Target, an antibiotic biosynthesis monooxygenase from Pseudomonadota: MSITYVIGFQVRPQQFERFRSLLDGVLDAMRHEPMFVSATLHRAPEDPCRLMLHETWADHQDVLDVQLKRPYRTAWHEALEEVLEGPRKIEVWEPLRSDGRGAFDLVAKSPPTSEASFQHQTNASA

Starting antibody Fv: VH: EVQLQQSGAELVKPGASVKISCKASGYNFTDYKTNWVKQSRGKSLEWIGYIRPSNGKTNYNQRFKGKATLTVDKSSSTAYIQLNSLTSEDSAVYYCARSDISPLGVMDYWGQGTSVTVSS VL: DIVMTQTTSSLSASLGDRVTISCRASQDVYFFLNWYQQKPDGTVKLLLYYKSRRPSGVPSRFSGSGSGTDYSLTISNLEPEDIATYYCQQNDWPPYTFGGGTKLEIK

Predicted starting complex, target first:
Amino acid sequence: MSITYVIGFQVRPQQFERFRSLLDGVLDAMRHEPMFVSATLHRAPEDPCRLMLHETWADHQDVLDVQLKRPYRTAWHEALEEVLEGPRKIEVWEPLRSDGRGAFDLVAKSPPTSEASFQHQTNASA
Amino acid sequence: EVQLQQSGAELVKPGASVKISCKASGYNFTDYKTNWVKQSRGKSLEWIGYIRPSNGKTNYNQRFKGKATLTVDKSSSTAYIQLNSLTSEDSAVYYCARSDISPLGVMDYWGQGTSVTVSS
Amino acid sequence: DIVMTQTTSSLSASLGDRVTISCRASQDVYFFLNWYQQKPDGTVKLLLYYKSRRPSGVPSRFSGSGSGTDYSLTISNLEPEDIATYYCQQNDWPPYTFGGGTKLEIK
């Protein structure tokens, strides 16, 4: 049965680029997994170092037995204590309904520029 | 047939060092981390740290940094813990335990334990 | 550090009983909660991992559950070989801490 994980991160500011590079590497690999359904990475509008990953998988047991053990996750998991202020926060949900209309308007991948990044997010795909 | 065979009991004096071995058999040593765990008499278990044999990378419980040094010898499939500047507080049973290479791996097989007694 | 608390340090039960051993974490550890059995001779083995999963060779009379900060190990149909001390442990965030243990004795 499909399962959704909502994962919160509080990233150390000096480690943000490293955090994003490592997480993007995991996401780039995991999106090809047979049991993968979807993932969306979010940023808190008022805190660029507070992120949330919403990810859905076809099977919870596959996550525990297979996905957590994937070699491409090793560098990511080893770095967590160094890049995060504290433990991740994990919520587990069963999806009841999912709708979509295409790509989100995404925030640029690089760290925000100074005075406008959180107040003037553009509606651009990336 | 996974086995972790530890070296025998040690009786040592305060201020000395001791090195405990943990010989692995029945599995590919470099596919797993080797963890070390301390148990003082009448107390719970304390995780000391682990070492990844493939590259020698370690992760220590901060409480044991400077006290414990973890090493491996890949050619003999043996992990080691060295304990320095021993005091009576270091008297304990020390276990090695393997876990899979991921940081989220669990300690699925344990050695038999090695008793260290520090006496003046 | 994440503190793991087993408030019951010793428990007596009869053969065939169902017993429940409790463990509380100072914060949610999700599925990263494991149980270990230490026999009187000092041998330690993994009993349950990821809250409720049994390794090969562990009898089905051992089961685990929990949510939030509260976790439990249940032993149904207690057998003589179940005389041991039971430790919970979290592997969510280092250092990977253990509970104080619950010693099970059979009357």
């Amino acid at each position: 049965m499909s399962i959704t994980y909502v994962i919160g991160f509080q990233v150390r500011p000096q480690q943000f680029e490293r955090f994003r590079s490592l997480l993007d590497g995991v996401l780039d690999a995991m999106r090809h997994e047979p049991m993968f359904v979807s993932a969306t990475l979010h940023r808190a509008p008022e805190d660029p170092c507070r992120l949330m990953l919403h990810e859905t998988w076809a099977d919870h047991q596959d996550v525990l037995d297979v996905q957590l053990k994937r070699p491409y996750r090793t560098a990511w998991h080893e770095a967590l204590e160094e890049v995060l202020e504290g433990p991740r926060k994990i919520e587990v949900w069963e999806p009841l309904r999912s709708d979509g209309r295409g790509a989100f308007d995404l925030v640029a991948k690089s760290p925000p520029t100074s005075e406008a990044s959180f107040q003037h997010q553009t509606n651009a795909s990336a | 047939e996974v086995q972790l065979q530890q070296s025998g009991a040690e009786l040592v004096k305060p201020g000395a060092s001791v090195k405990i071995s943990c010989k692995a058999s029945g599995y590919n040593f470099t596919d797993y981390k080797t963890n070390w765990v301390k148990q003082s008499r009448g107390k719970s278990l304390e995780w000391i740290g682990y070492i990844r044999p493939s590259n020698g990378k370690t992760n220590y419980n901060q409480r044991f940094k400077g006290k414990a040094t973890l090493t491996v010898d890949k050619s003999s499939s043996t992990a080691y813990i060295q304990l320095n500047s021993l005091t009576s507080e270091d008297s304990a049973v020390y276990y090695c335990a393997r876990s899979d290479i991921s940081p989220l791996g669990v300690m699925d097989y344990w050695g038999q334990g090695t008793s260290v007694t520090v006496s003046s | 550090d994440i503190v793991m608390t087993q408030t019951t340090s010793s428990l007596s039960a009869s053969l065939g009983d169902r017993v429940t051993i409790s463990c509380r974490a100072s914060q949610d550890v999700y599925f990263f909660l494991n149980w270990y059995q230490q026999k009187p001779d000092g041998t330690v083995k993994l009993l349950l991992y990821y809250k409720s999963r049994r390794p090969s060779g562990v009898p089905s009379r051992f089961s685990g559950s929990g949510s939030g900060t509260d976790y439990s190990l249940t032993i149904s149909n207690l057998e003589p070989e179940d005389i041991a001390t039971y430790y919970c442990q979290q592997n969510d965030w280092p250092p990977y801490t253990f509970g104080g243990g619950t010693k099970l004795e059979i009357k």

Antibody residues carry the prefix H: (heavy) or L: (light) and are numbered sequentially along each chain; unprefixed residues belong to the target. Every structure and effect on binding described here was computed from a prediction of the interface, and none was measured.

The site combined a largely helical stretch with a neighboring loop and strand. Initially, the heavy chain reached Leu68, His77 and Glu78, while light-chain aromatics lay against Leu64, Leu68 and residues between Leu80 and Ile90. Each step mutated the parent sequence, the best design up to that point.

## Step 1: Heavy positions 54 and 101

The H:Ser54Lys and H:Ile101Val variant was predicted to gain affinity. Position 54 made no lasting contact in either form, but the smaller H:Val101 in CDR-H3 packed against Thr74, which isoleucine had not done. H:Pro103 left Glu78, while H:Asn59 gained a hydrogen bond to Glu81, H:Ser102 gained one to His77, and L:Phe32 met Ile90. The pair may have reseated the interface, and both mutations were kept.

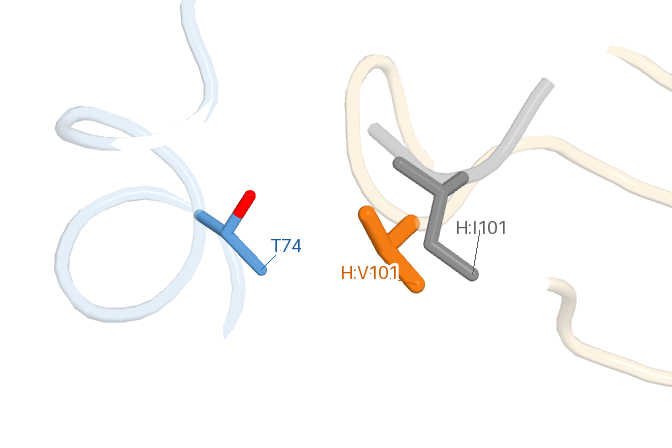
H:Ile101Val beside Thr74, with the old side chain gray, the new one orange and the target blue. Here and below, any dashes link polar atoms that lie close in one sampled model; the text counts only contacts that most of the models share.

## Step 2: Heavy 104 and light 93

After H:Leu104Arg and L:Trp93Phe, the modelled antibody held the target far more loosely than its parent, and could not be placed reliably. The leucine had rested on His77 and Glu78, while the CDR-L3 tryptophan had covered Leu80, Glu81, Leu84, Gly86 and Pro87. Either the added charge or the smaller ring could have been responsible.

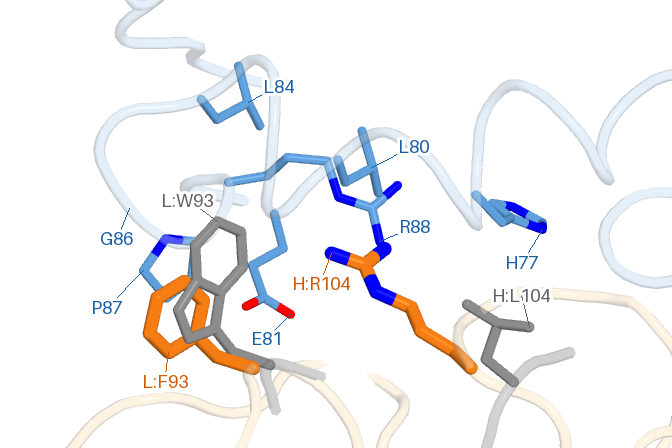
L:Trp93Phe and H:Leu104Arg, laid onto the parent's pose, near His77, Leu80, Glu81, Leu84 and Pro87.

## Step 3: Heavy position 52

With H:Arg52Gly, predicted recognition continued essentially unaltered. The CDR-H2 arginine's packing and salt bridge with Glu78 disappeared, suggesting that they had contributed little. Exposed salt bridges often barely repay the cost of displacing water. The parent retained arginine.

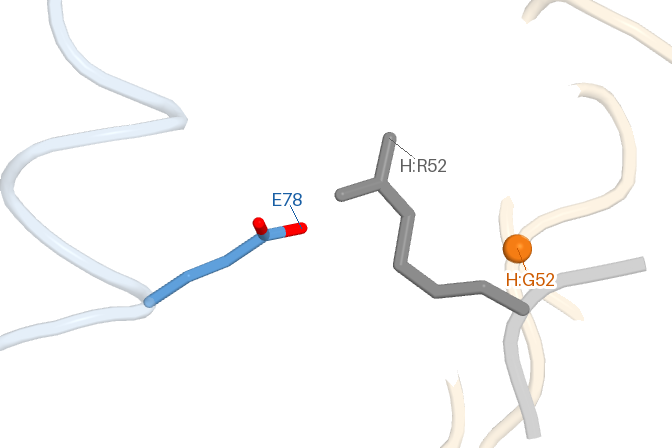
H:Arg52Gly beside Glu78.

## Step 4: Heavy 103 and light 30, 49 and 50

The computed interaction suffered severely with H:Pro103Val, L:Tyr30Ile, L:Tyr49Val and L:Tyr50Ser. H:Pro103 had only grazed Leu68 and Lys69, but L:Tyr30 had packed on Lys89 and Ile90, L:Tyr50 had covered Leu64 and Leu68, and the framework residue L:Tyr49 had hydrogen-bonded to Lys69. Losing so much aromatic surface may explain why no dependable pose emerged.

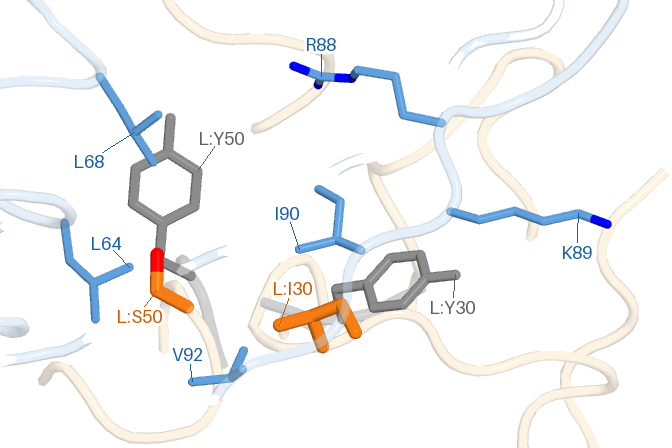
L:Tyr30Ile and L:Tyr50Ser with Leu64, Leu68, Lys89 and Ile90.

## Step 5: Heavy 59 and 104, light 31 and 50

The variant carrying H:Asn59Asp, H:Leu104Gln, L:Phe31Tyr and L:Tyr50His was expected to lose much of its affinity. Its pose was uncertain, so only the parent's contacts offered clues. Aspartate put a negative charge where H:Asn59 had bonded to Glu81. The other mutations made packing residues more polar, including both rings on Leu64 and Leu68.

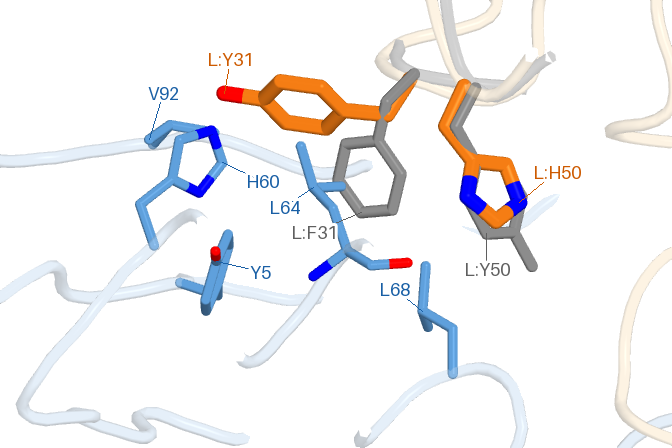
L:Phe31Tyr and L:Tyr50His with Tyr5, His60, Leu64, Leu68 and Val92.

## Step 6: Heavy 57 and light 32, 49 and 50

After H:Lys57Arg, L:Phe32Met, L:Tyr49Glu and L:Tyr50Lys, the predicted hold was far looser, with no trustworthy pose. H:Lys57 had merely brushed Glu82, whereas the replaced rings had engaged Ile90, Lys69 and the Leu64/Leu68 patch. A lysine facing those leucines was a plausible liability, although its effect was not isolated.

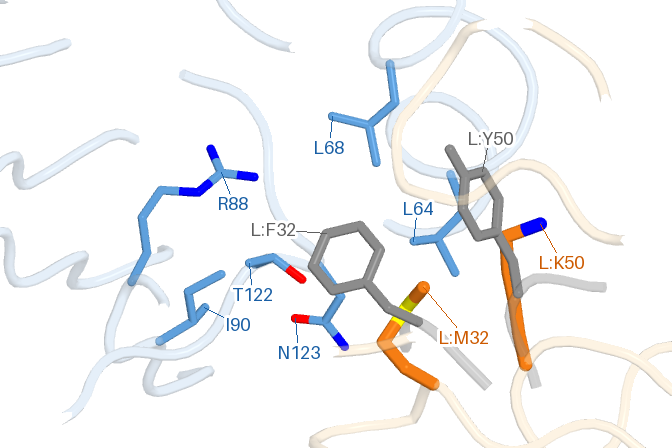
L:Tyr50Lys and L:Phe32Met with Leu64, Leu68, Arg88 and Ile90.

## Step 7: Heavy position 104

With H:Leu104Ile alone, modelled recognition deteriorated sharply. Isoleucine packed against Leu68 instead of His77 and Glu78, and H:Asn59 lost its bond to Glu81. The two isomers are similarly hydrophobic, so shape was the likely cause: isoleucine branches next to the backbone, which may have disturbed CDR-H3.

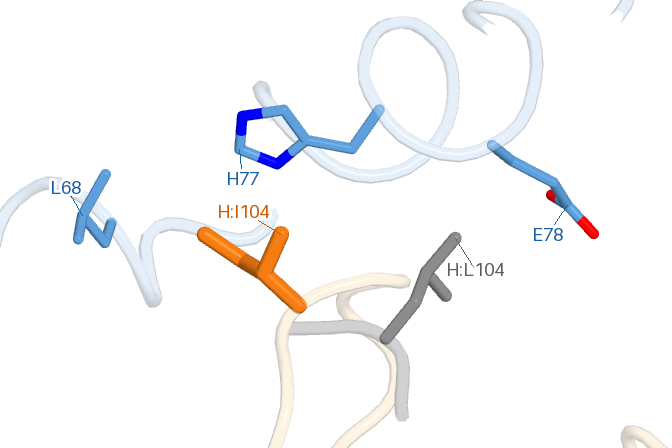
H:Leu104Ile among Leu68, His77 and Glu78.

## Step 8: Light positions 30 and 53

The predicted interaction suffered with L:Tyr30His and L:Arg53Tyr. The CDR-L1 histidine kept the packing on Lys89 and Ile90 and added hydrogen bonds to the backbone of Arg88 and Ile90. L:Tyr53 lay against Gln61 and Leu64 but lacked arginine's hydrogen bond to Gln61 and salt bridge to Asp65. H:Ser102 also lost its bond to His77. The new bonds apparently did not compensate, and the parent stood.

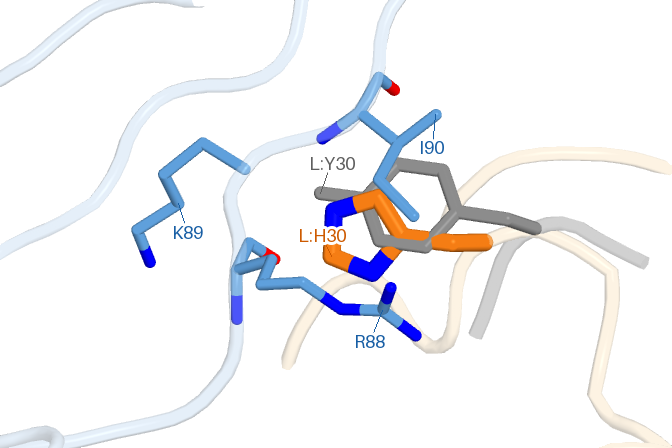
L:Tyr30His beside Arg88, Lys89 and Ile90.

## Step 9: Heavy 33 and light 92

The H:Lys33Arg and L:Asp92Ser variant gained predicted affinity. In CDR-H1, lysine's salt bridge and packing with Glu78 gave way to a glancing contact. L:Asp92 had skimmed Pro87 and Arg88, and serine skimmed only Pro87. H:Ser102 traded its His77 bond for packing on Leu68, which L:Tyr50 released, and H:Leu104 reached Leu64. Heavy-chain coverage of those leucines may have helped. Both mutations were carried forward.

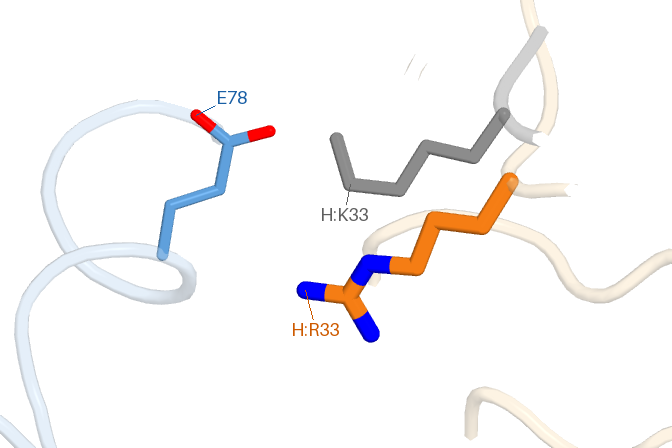
H:Lys33Arg beside Glu78.

## Step 10: Light position 53

After L:Arg53Gln, the antibody was predicted to hold on more tightly, and this became the parent sequence. The CDR-L2 glutamine preserved the Gln61 hydrogen bond and Leu64 packing while giving up the Asp65 salt bridge; L:Trp93 also slipped off Leu80. No new contact explained the gain. A compact, neutral amide may simply be easier to accommodate beside a leucine, while still making the bond that tyrosine had lost.

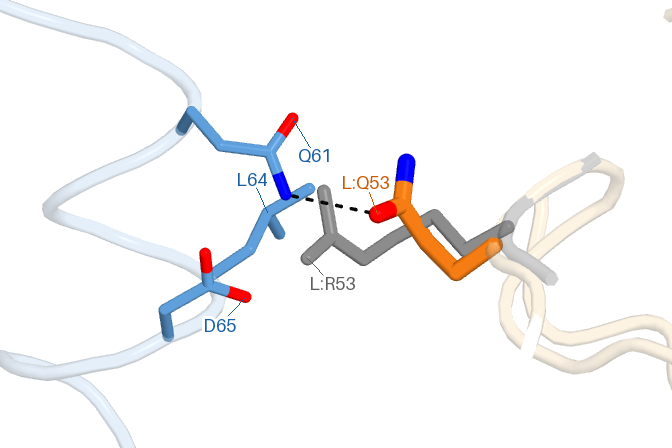
L:Arg53Gln with Gln61, Leu64 and Asp65.

## Step 11: Heavy 57 and light 30, 31 and 92

With H:Lys57Ser, L:Tyr30Glu, L:Phe31His and L:Ser92Gly, computed recognition deteriorated greatly. Position 57 escaped the nearby like charge of Arg18 but lost a salt bridge to Glu82, and position 31 lost its packing on Val92. L:Glu30 still lay against Lys89 and Ile90 and bonded to the latter's backbone, while L:Gly92 still grazed Pro87. The losses at 57 and 31 were plausible causes, but could not be separated from the rest.

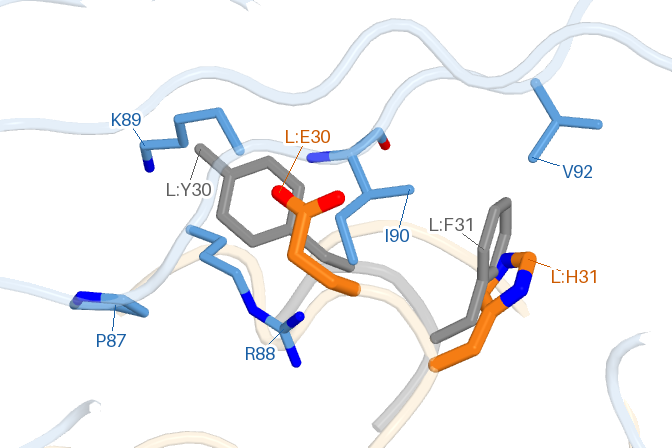
L:Tyr30Glu and L:Phe31His with Pro87, Lys89, Ile90 and Val92.

## Step 12: Light positions 30 and 92

The modelled interaction suffered heavily with L:Tyr30Arg and L:Ser92Lys, leaving no credible pose. Tyrosine had covered Lys89 and Ile90, and serine had sat at the edge of Pro87. Long, positive side chains there may have been repelled by Arg88 and Lys89.

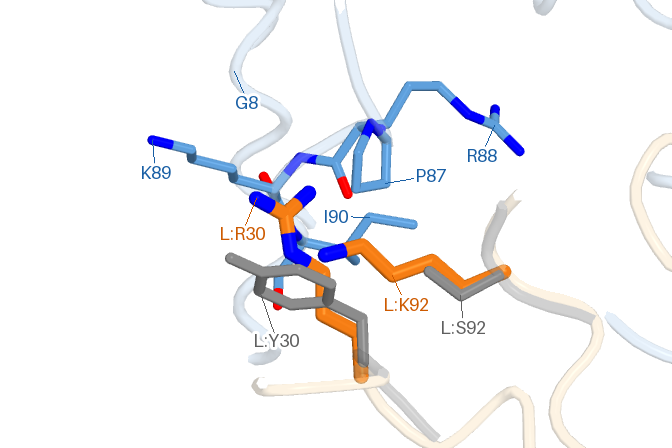
L:Tyr30Arg and L:Ser92Lys, laid onto the parent's pose, near Pro87, Arg88, Lys89 and Ile90.

## Step 13: Light position 92

The L:Ser92Asp reversion was predicted to lose affinity. Both residues only brushed Pro87, so the direct contact explained little. Elsewhere, H:Leu104 left Leu64 and Leu68, and L:Trp93 left Glu85, while H:Arg33 met Glu78, L:Tyr49 bonded to Lys69 and L:Tyr50 returned to Leu68. Serine stayed, and this comparison suggested that it had contributed to the gain in step 9.

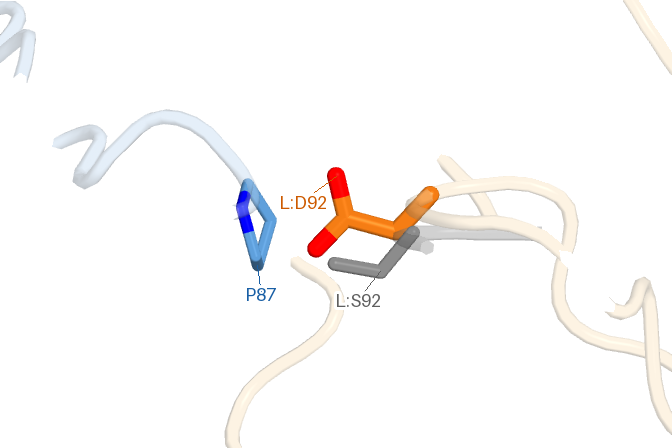
L:Ser92Asp beside Pro87.

## Step 14: Heavy 102, 104 and 105, light 51

After H:Ser102Leu, H:Leu104Met, H:Gly105Asn and L:Lys51Thr, the computed hold tightened, and all four were kept. H:Ser102 had touched Leu68, whereas leucine spread across Lys69, Arg73, Thr74 and His77. H:Met104 gave up Leu64 and Leu68 and only skimmed His77, Leu80 and Arg88. Positions 105 and 51 made no stable contact before or after.

The backbones of H:Val101 and H:Pro103 gained hydrogen bonds to His77, as their respective packing on Thr74 and His77 was lost. H:Arg52 formed a salt bridge with Glu82. CDR-H3 seemed to have found a better seat on the helix, perhaps permitted by the flexible, unbranched methionine, though no mutation could be credited alone.

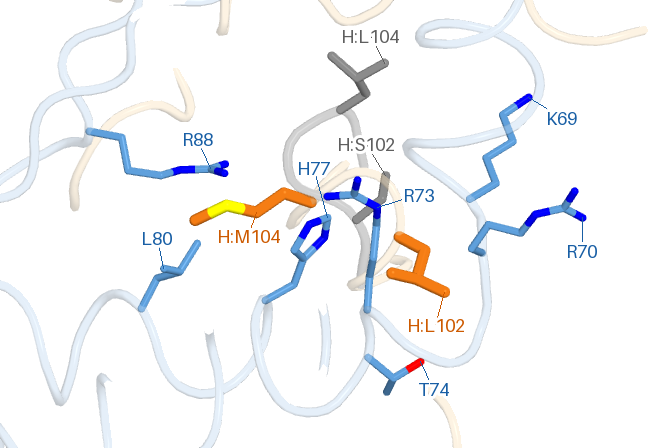
H:Ser102Leu and H:Leu104Met with Lys69, Arg73, Thr74, His77, Leu80 and Arg88.

## Step 15: Heavy 28 and light 55

With H:Asn28Thr and L:Pro55Ala, predicted recognition stayed about the same. Neither position had a persistent target contact in either form, consistent with the neutral result. The parent was retained.

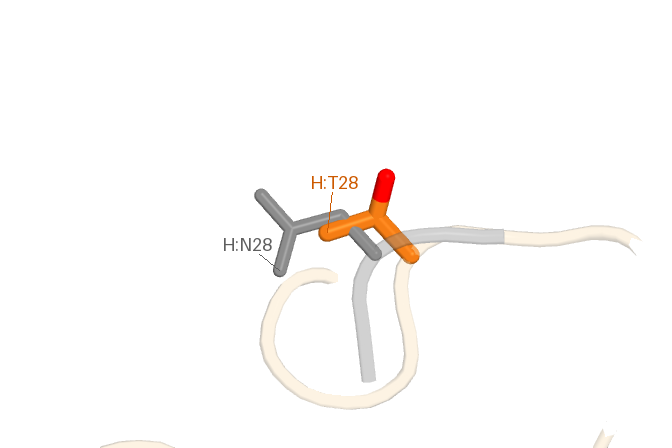
H:Asn28Thr, with no target residue close enough to be drawn.

## The resulting design

The best design was that of step 14, with a confidently modelled interface and far better predicted binding than the start. It carried H:Lys33Arg, H:Ser54Lys, H:Ile101Val, H:Ser102Leu, H:Leu104Met, H:Gly105Asn, L:Lys51Thr, L:Arg53Gln and L:Asp92Ser.

Final sequence: VH: EVQLQQSGAELVKPGASVKISCKASGYNFTDYRTNWVKQSRGKSLEWIGYIRPKNGKTNYNQRFKGKATLTVDKSSSTAYIQLNSLTSEDSAVYYCARSDVLPMNVMDYWGQGTSVTVSS VL: DIVMTQTTSSLSASLGDRVTISCRASQDVYFFLNWYQQKPDGTVKLLLYYTSQRPSGVPSRFSGSGSGTDYSLTISNLEPEDIATYYCQQNSWPPYTFGGGTKLEIK

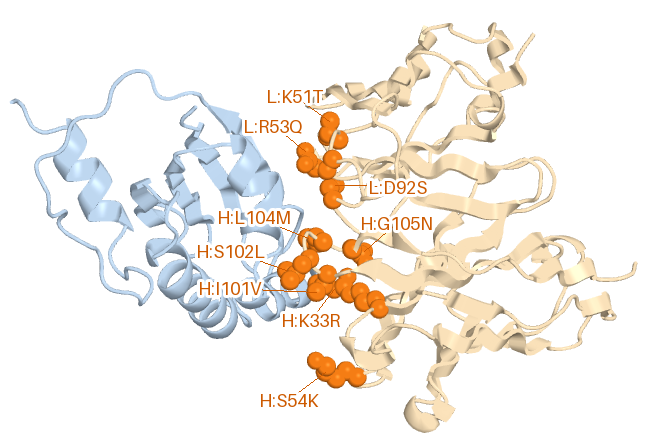
The final complex, with the target pale blue, the antibody pale orange and side chains that differ from the start as orange spheres.

The predictions favored nonpolar residues at H:101 to H:103, packing along the surface from Leu68 to Glu78 and offering backbone hydrogen bonds to His77. They favored keeping the light-chain aromatics: L:Trp93 over Glu81 and Leu84 to Pro87, L:Tyr30, L:Phe31 and L:Phe32 along the strand from Lys89 to Val92, L:Tyr50 on Leu64, and L:Tyr49 bonded to Lys69. These rings were only replaced alongside other mutations, so their individual importance remained uncertain.

Among polar contacts, the favored design surrounded Glu81 with neutral hydrogen-bond donors (H:Tyr50, H:Asn59 and L:Tyr96), paired Glu82 with H:Arg52 and H:Lys57, and met Gln61 with L:Gln53. Salt bridges to Asp65 and Glu78 appeared dispensable. The predictions argued against isoleucine at H:104 and aspartate at L:92 and, less directly, against positive charges facing Arg88 and Lys89 or smaller, more polar replacements for the rings covering hydrophobic patches.